Mutations in a minibinder designed against a DnaJ C-terminal domain protein

The target was a chaperone DnaJ C-terminal domain-containing protein from Chloroflexota, possibly represented here by a single domain. Its site comprised strands and adjoining loops bearing both hydrophobic and charged side chains.

Target sequence: MTVEAPVDLYTALLGGEVAVPTPRGASLMLKIPPETQNGKSFRFRLANKGMPKLNEPNAFGDLYARIRIVLPERLSKAEQELFQQLAALRKK

Starting minibinder, 93 residues: SNENEAIELSAMASIDLYAQHNGGSISKAAAEDILKSSGVDPKLAKKMAKKFDEIMKKNGGKYSDKVFDEMEAVFDELVGEWLRRNGLSASSQ

Modelled complex:
């Protein structure tokens, strides 16, 4: 089972923390490294502590999450100008 | 409690992401920082990070699914010890 972890553009570039909902209700607080790429997958485990289950490999099986970078919408003129400057730096 | 499960989930997922991001490696200092940021007691986080570093060294400095499993087992063990030492238990209260 794979869930998506939406991460805003700035957190993916600069690093930070995001809350990711889990199927069990508690939010996962994920520490995002700087320059994290879209589509990066990572695993986490919902484990029933103190109760190992032999021969049931998926009883508490790994869940996987995938980073989905969310781009800002409805950019202001100032934001558009800053992004243009960033794009120009990459062409040099 | 649900809080301890959330802390473990957050810490272990963040470690997995970090190690993958850094070419399959994670330093003792990085592991300690992630553990503290996830809500682990600072003294416990330092002890856990030392154990995690030992696991990495035993595996040639290479993060893997086996390393993740060993780290999670150590996390559970040390949290259990810490709770008992402080008069707490995940199942007794």
């Amino acid at each position: 089972m794979t869930v998506e972890a939406p991460v805003d553009l700035y957190t993916a570039l600069l690093g930070g923390e995001v809350a990711v909902p889990t199927p069990r209700g508690a939010s996962l607080m994920l520490k995002i490294p700087p320059e994290t790429q879209n589509g990066k997958s990572f695993r986490f485990r919902l484990a029933n502590k103190g109760m190992p289950k032999l021969n049931e490999p998926n009883a508490f099986g790994d869940l996987y999450a995938r980073i989905r970078i969310v781009l800002p919408e409805r950019l202001s003129k100032a934001e558009q100008e800053l992004f243009q400057q960033l794009a120009a730096l990459r062409k040099k | 409690s649900n809080e301890n499960e959330a802390i473990e989930l957050s810490a272990m997922a963040s470690i997995d992401l970090y190690a993958q991001h850094n070419g399959g490696s994670i330093s003792k200092a990085a592991a300690e920082d992630i553990l503290k940021s996830s809500g682990v007691d600072p003294k416990l986080a330092k002890k856990m990070a030392k154990k995690f570093d030992e696991i990495m060294k035993k595996n040639g400095g290479k993060y893997s699914d086996k390393v993740f499993d060993e780290m999670e087992a150590v996390f559970d063990e040390l949290v259990g010890e810490w709770l008992r030492r402080n008069g707490l238990s995940a199942s007794s209260q």

All structures and statements about binding came from prediction, and none from measurement. Each step mutated the incumbent, the best design up to that point, and was compared with it. Mutated residues always belonged to the binder.

Step 1. Ser37Asn changed a helix 2 residue that grazed target Glu17 and Lys31. Predicted binding was reduced, and the mutation was dropped. Asparagine made the same faint contacts, leaving the loss unexplained.

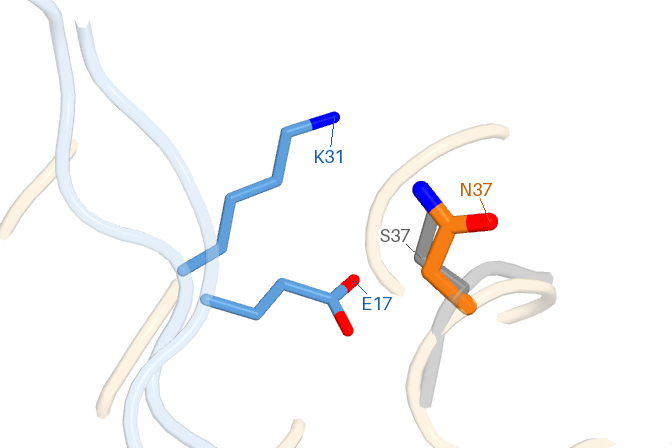
Ser37Asn beside target Glu17 and Lys31, with the old side chain gray, the new one orange and target residues blue. Each close-up shows one of several predicted models, with close polar atoms joined by dashes; the text counts only contacts that most of the models share.

Step 2. Ser10Leu replaced a helix 1 serine that lay against target Met29 and hydrogen-bonded to its backbone. The modelled interface deteriorated, so serine stayed. Leucine reached target Val20, Leu28 and Phe44 instead, but this packing apparently could not repay the lost hydrogen bond and the contacts surrendered by binder Leu9 and Leu17.

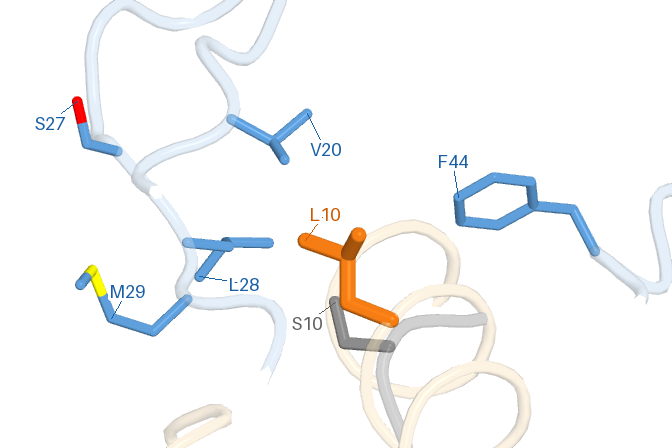
Ser10Leu with target Val20, Leu28, Met29 and Phe44.

Step 3. Leu17Tyr altered a helix 1 residue nestled among target Leu30, Ile32, Pro33 and Phe42. It was predicted to diminish binding sharply and was discarded. No reliable pose emerged; a larger, hydroxyl-bearing ring probably fitted this hydrophobic pocket poorly.

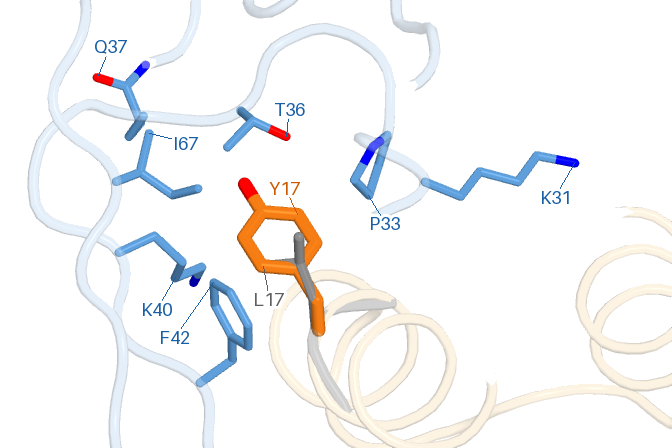
Leu17Tyr, overlaid on the earlier pose, with target Pro33, Thr36 and Phe42.

Step 4. Leu9Tyr, Ala13Lys, Phe68Tyr and Asp76His were combined. Leu9 had contacted target Leu28, Phe44 and Leu46, and Ala13 target Phe42 and Phe44; in helix 4, Phe68 had rested on target Arg43 and Arg45, while Asp76 paired with target Lys49. The predicted effect was strongly negative, and the set was rejected. The complex could not be modelled with confidence. Burying lysine against aromatic rings was one plausible cause, though none was isolated.

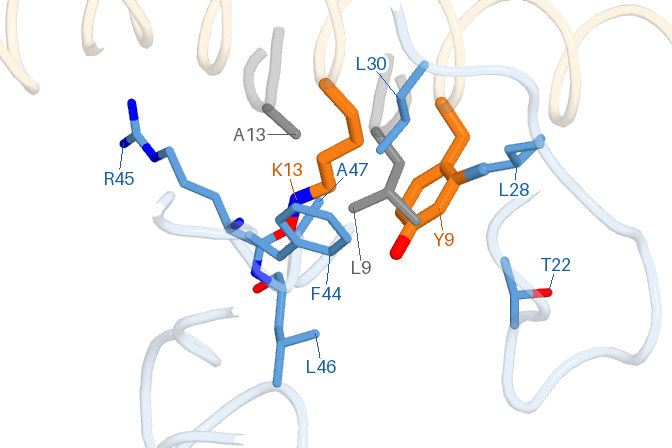
Leu9Tyr and Ala13Lys with target Leu28, Phe44 and Leu46.

Step 5. Ser10Asp changed the serine bonded to the backbone of target Met29. Predicted binding was greatly reduced, and the incumbent stood. The variant had no dependable placement. Like leucine, aspartate lacks serine's hydroxyl, and its charge may have been costly to bury.

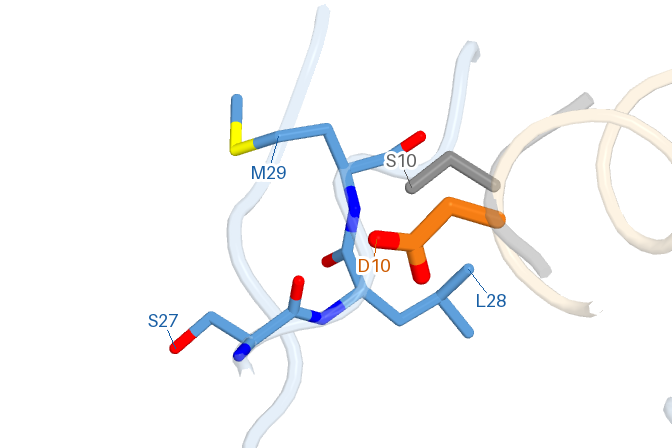
Ser10Asp, overlaid on the earlier pose, with target Ser27, Leu28 and Met29.

Step 6. Ser14Phe, Asp16Ser, His21Tyr and Asp69Gly came together. The first three original residues had hydrogen-bonded to the backbone of target Lys31, Arg43 and Pro34, respectively, and Asp69 had formed salt bridges with target Arg43 and Arg45. The modelled interface deteriorated severely, and none was kept. The pose became uncertain, perhaps because several polar anchors were disturbed at once.

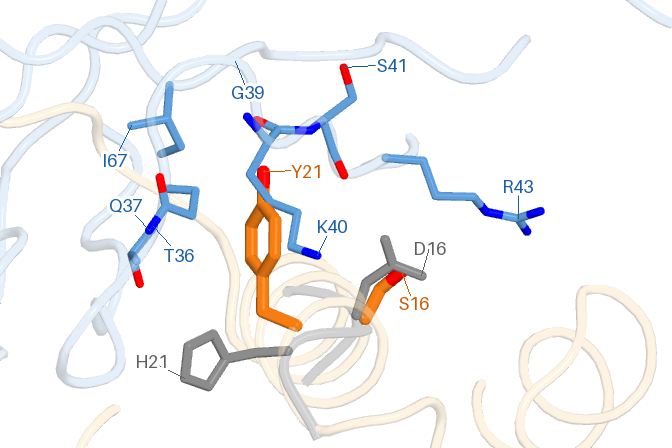
His21Tyr and Asp16Ser, overlaid on the earlier pose, with target Thr36, Ser41 and Arg43.

Step 7. Asn4Tyr changed an early helix 1 residue with no persistent target contact. Predicted binding was improved, and the variant became the incumbent. Tyrosine also stayed off the target, although binder Ser14 gained packing against target Lys31, and binder Asp16 against target Phe42. Any benefit was presumably indirect.

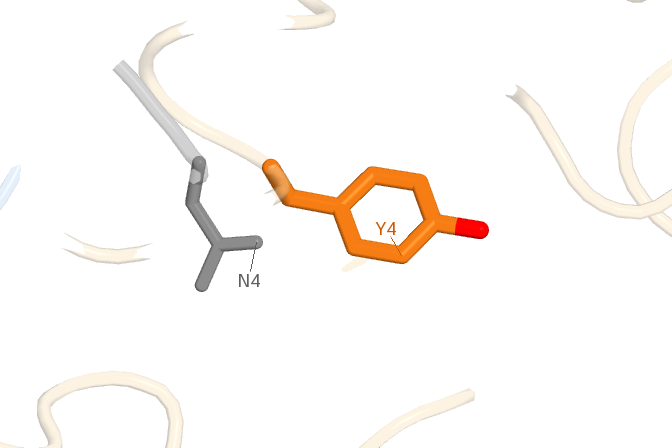
Asn4Tyr, with no target residue near enough to draw.

Step 8. Glu8Lys, Ala13Met, Leu17Phe and Asp65Asn were tested jointly. Glu8 had brushed target Lys49, Ala13 had touched target Leu28 and Phe42, Leu17 had filled its pocket, and Asp65 had paired with target Arg43. The combination was predicted to diminish binding greatly and was abandoned. No credible pose remained; crowding around target Phe42 or a less acidic binder surface could have contributed.

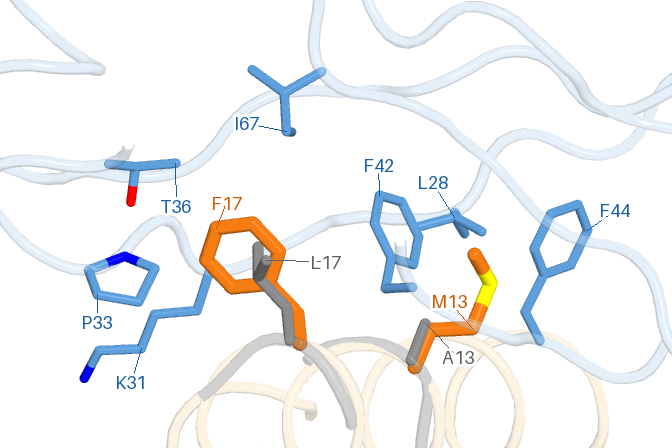
Leu17Phe and Ala13Met, overlaid on the earlier pose, with target Leu28, Pro33 and Phe42.

Step 9. Glu8Leu, Leu9Phe, Met12Arg and Glu72Ile followed. Glu8 and Met12 had only skimmed target Lys49 and Arg43, respectively; Leu9 had covered target Leu28, Phe44 and Leu46; and Glu72 had formed salt bridges with target Arg45 and Lys49. The predicted effect was heavily negative, leaving the incumbent in place. Docking was unresolved, possibly because the binder had become more positive opposite a basic surface.

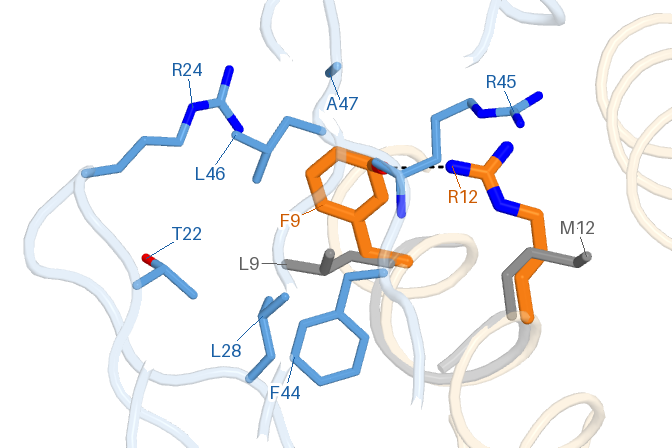
Leu9Phe and Met12Arg with target Arg24, Leu28, Phe44 and Arg45.

Step 10. Glu5Leu, Asp16Trp, Leu17Met and His21Gln were introduced together. Glu5 had touched target Ala47, Asp16 target Phe42 and Arg43, Leu17 its pocket, and His21 target Pro33 and Pro34. Predicted binding was much reduced, and the set was discarded. Without a trustworthy pose, disruption at positions 16, 17 and 21 could be suspected but not apportioned.

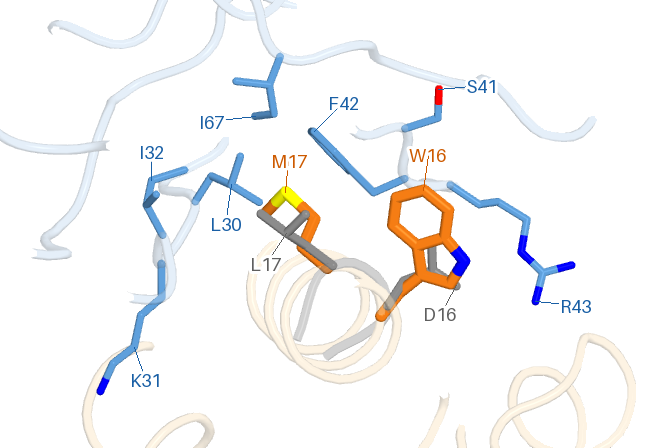
Leu17Met and Asp16Trp, overlaid on the earlier pose, with target Leu30, Phe42 and Arg43.

Step 11. Lys51Arg exchanged a helix 3 residue lacking stable target contacts. Predicted binding was essentially unchanged, so lysine remained. Arginine preserved the charge and likewise made no lasting contact.

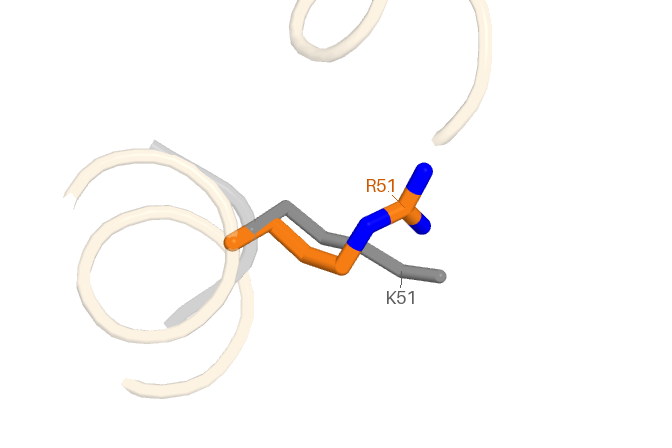
Lys51Arg, with no target residue close enough to show.

Step 12. Tyr18Trp enlarged a helix 1 residue that only just reached target Pro33. The mutation was predicted to boost binding and was carried forward. Tryptophan lay across target Lys31, Ile32, Pro33 and Pro34 and hydrogen-bonded to the Lys31 backbone. Its broad ring and NH donor probably suited this proline-rich stretch. Binder Asp16 also exchanged packing on target Phe42 for a salt bridge with target Arg43.

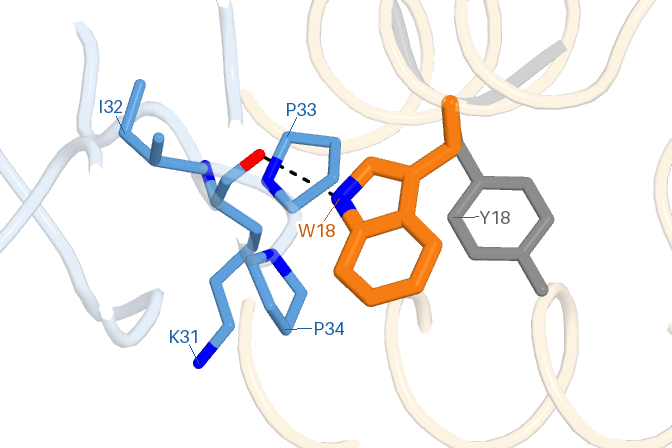
Tyr18Trp with target Lys31, Ile32, Pro33 and Pro34.

Step 13. Leu9Glu put a charge where leucine had met target Leu28, Phe44 and Leu46. The predicted effect was roughly neutral, and the mutation was not adopted. Glutamate kept contact with target Leu46, formed a salt bridge with target Arg24 and hydrogen-bonded to the backbone of target Ala47. These polar gains seemingly offset the lost hydrophobic packing.

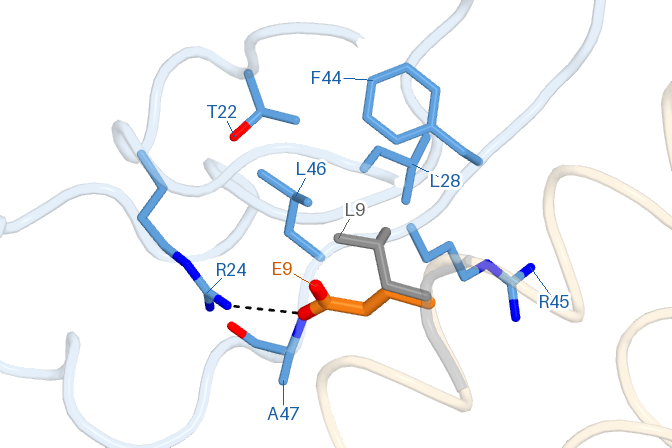
Leu9Glu with target Arg24, Leu28, Leu46 and Ala47.

Step 14. Glu5Asn shortened and neutralized a residue resting on target Ala47. The modelled interface was about as good as before, and the incumbent was retained. Asparagine scarcely reached that alanine, suggesting the contact mattered little.

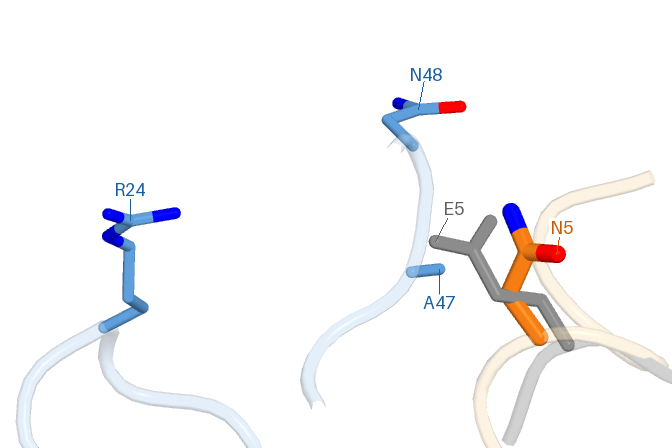
Glu5Asn with target Arg24, Ala47 and Asn48.

Step 15. Leu17Ile substituted an isomer for the leucine among target Leu30, Ile32, Pro33 and Phe42. The modelled interface deteriorated markedly, and leucine was kept. Isoleucine retained target Leu30 and Phe42 and reached Phe44, but lost Ile32 and Pro33. The binder shifted, and its Ser10 stopped packing against target Met29. Together with the tyrosine result, this suggested that the pocket selected for shape as well as hydrophobicity.

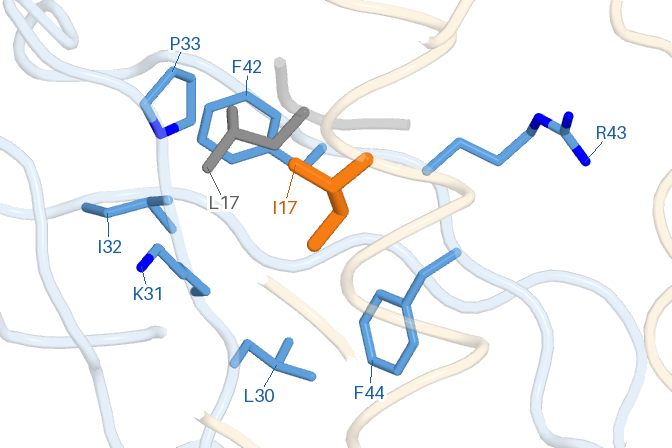
Leu17Ile with target Leu30, Ile32, Pro33, Phe42 and Phe44.

Step 16. Glu3Lys, Gln20His, Ala30Glu and Glu72Tyr were applied together. Glu3 and Ala30 had no regular target partners, Gln20 had hydrogen-bonded to the backbone of target Ser41, and Glu72 had packed and paired with target Arg45. The predicted effect was positive, and all four entered the incumbent. Tyr72 lay against target Arg45 without the salt bridge, the other new residues made no sustained contacts, and binder Ile34 gained contact with target Lys31. An aromatic ring can pair favorably with arginine, but no single mutation could be credited.

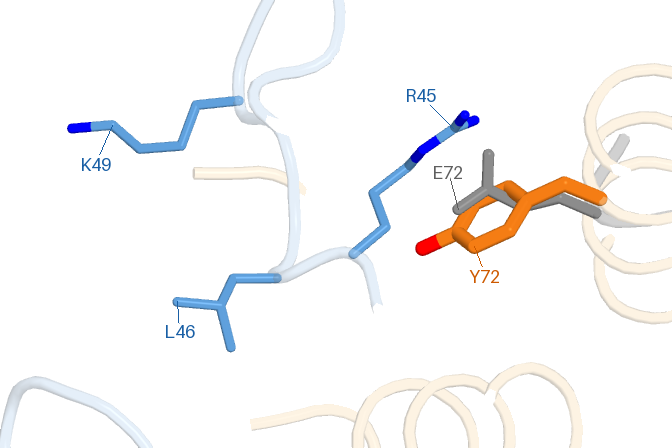
Glu72Tyr with target Arg45, Leu46 and Lys49.

Step 17. Ser92Asp changed a C-terminal loop residue with no consistent target contact. Predicted binding was virtually unchanged, and serine stayed. Aspartate also remained outside the interface, and a salt bridge gained between binder Asp69 and target Arg43 brought no evident advantage.

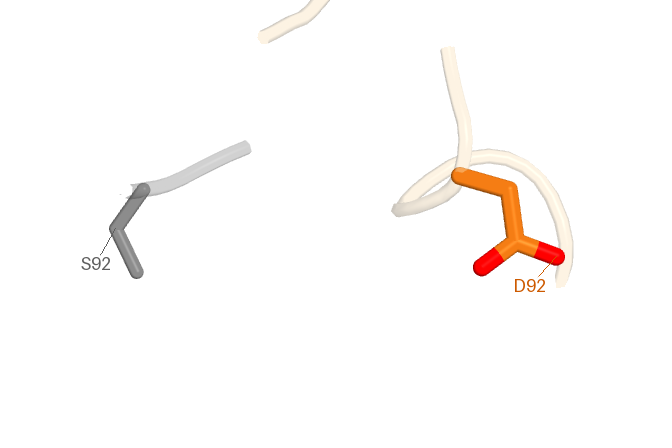
Ser92Asp, with the old binder overlaid on the new pose and no target residue near enough to draw.

Step 18. Ala13Val, Leu17Phe, His21Asn and Tyr72Asn were combined. Ala13 had contacted target Leu28 and Phe42, Leu17 its pocket, His21 target Pro33 and Pro34, and Tyr72 target Arg45. Predicted binding was drastically reduced, and the set was rejected. No convincing pose was found. Replacing Leu17 was a likely contributor, given the single mutations there, but the others could not be cleared.

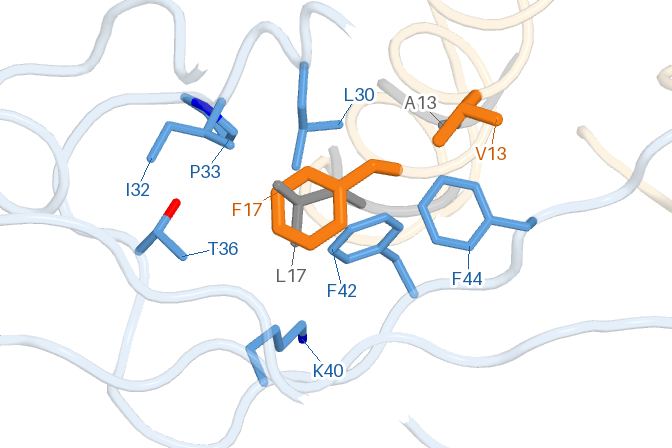
Leu17Phe and Ala13Val with target Leu30, Pro33, Phe42 and Phe44.

Step 19. Lys51Arg was tested again in the current incumbent, where lysine still had no steady target partner. The predicted effect was negligible, and it was not retained. Arginine again stayed clear of the interface.

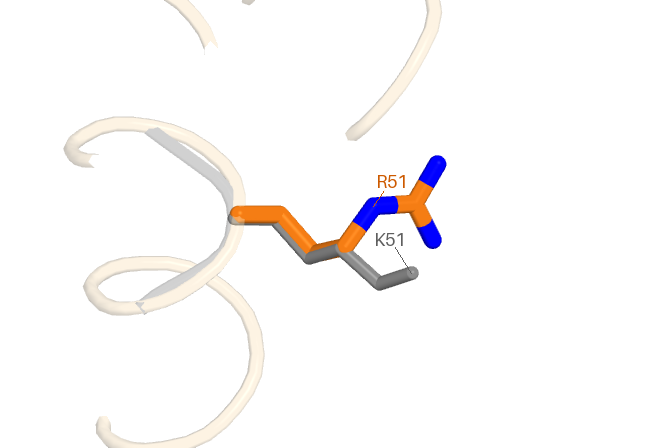
Lys51Arg, with no target residue within drawing range.

The best design overall came from step 16 and carried Glu3Lys, Asn4Tyr, Tyr18Trp, Gln20His, Ala30Glu and Glu72Tyr. Its interface was confidently modelled, and its predicted binding was far better than that of the starting design.

Final sequence: SNKYEAIELSAMASIDLWAHHNGGSISKAEAEDILKSSGVDPKLAKKMAKKFDEIMKKNGGKYSDKVFDEMYAVFDELVGEWLRRNGLSASSQ

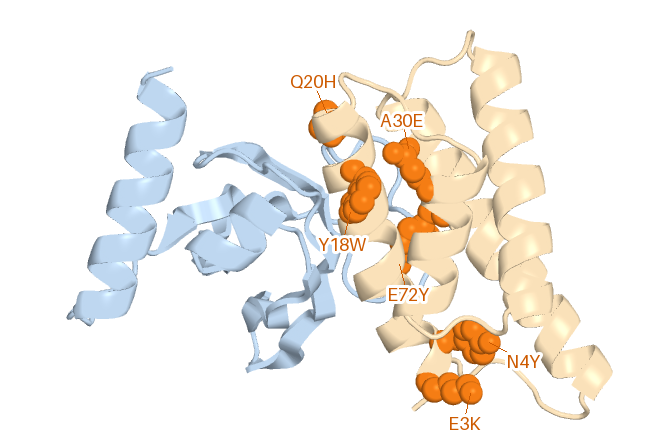
The final complex, with the target pale blue, the binder pale orange and side chains differing from the start as orange spheres.

The predictions favored a binder whose helix 1 combined fitted hydrophobic side chains with hydrogen bonds to the target backbone. The clearest preferences were leucine at position 17 for the pocket beside target Phe42, serine at 10 against target Met29, and tryptophan at 18 across target Lys31 to Pro34. Binder Ala13 supplied close packing and Ser14, Asp16 and His21 further backbone bonds, although these were only mutated in groups. Position 9 accepted either leucine or glutamate. Helix 4 met target Arg43 and Arg45 with acidic Asp65 and Asp69 and aromatic Phe68 and Tyr72, whose individual contributions remained unresolved. Away from the interface, the models preferred tyrosine at 4 and serine at 37, for unclear reasons. They argued against reshaping Leu17, removing the Ser10 hydroxyl or replacing several central contact residues at once.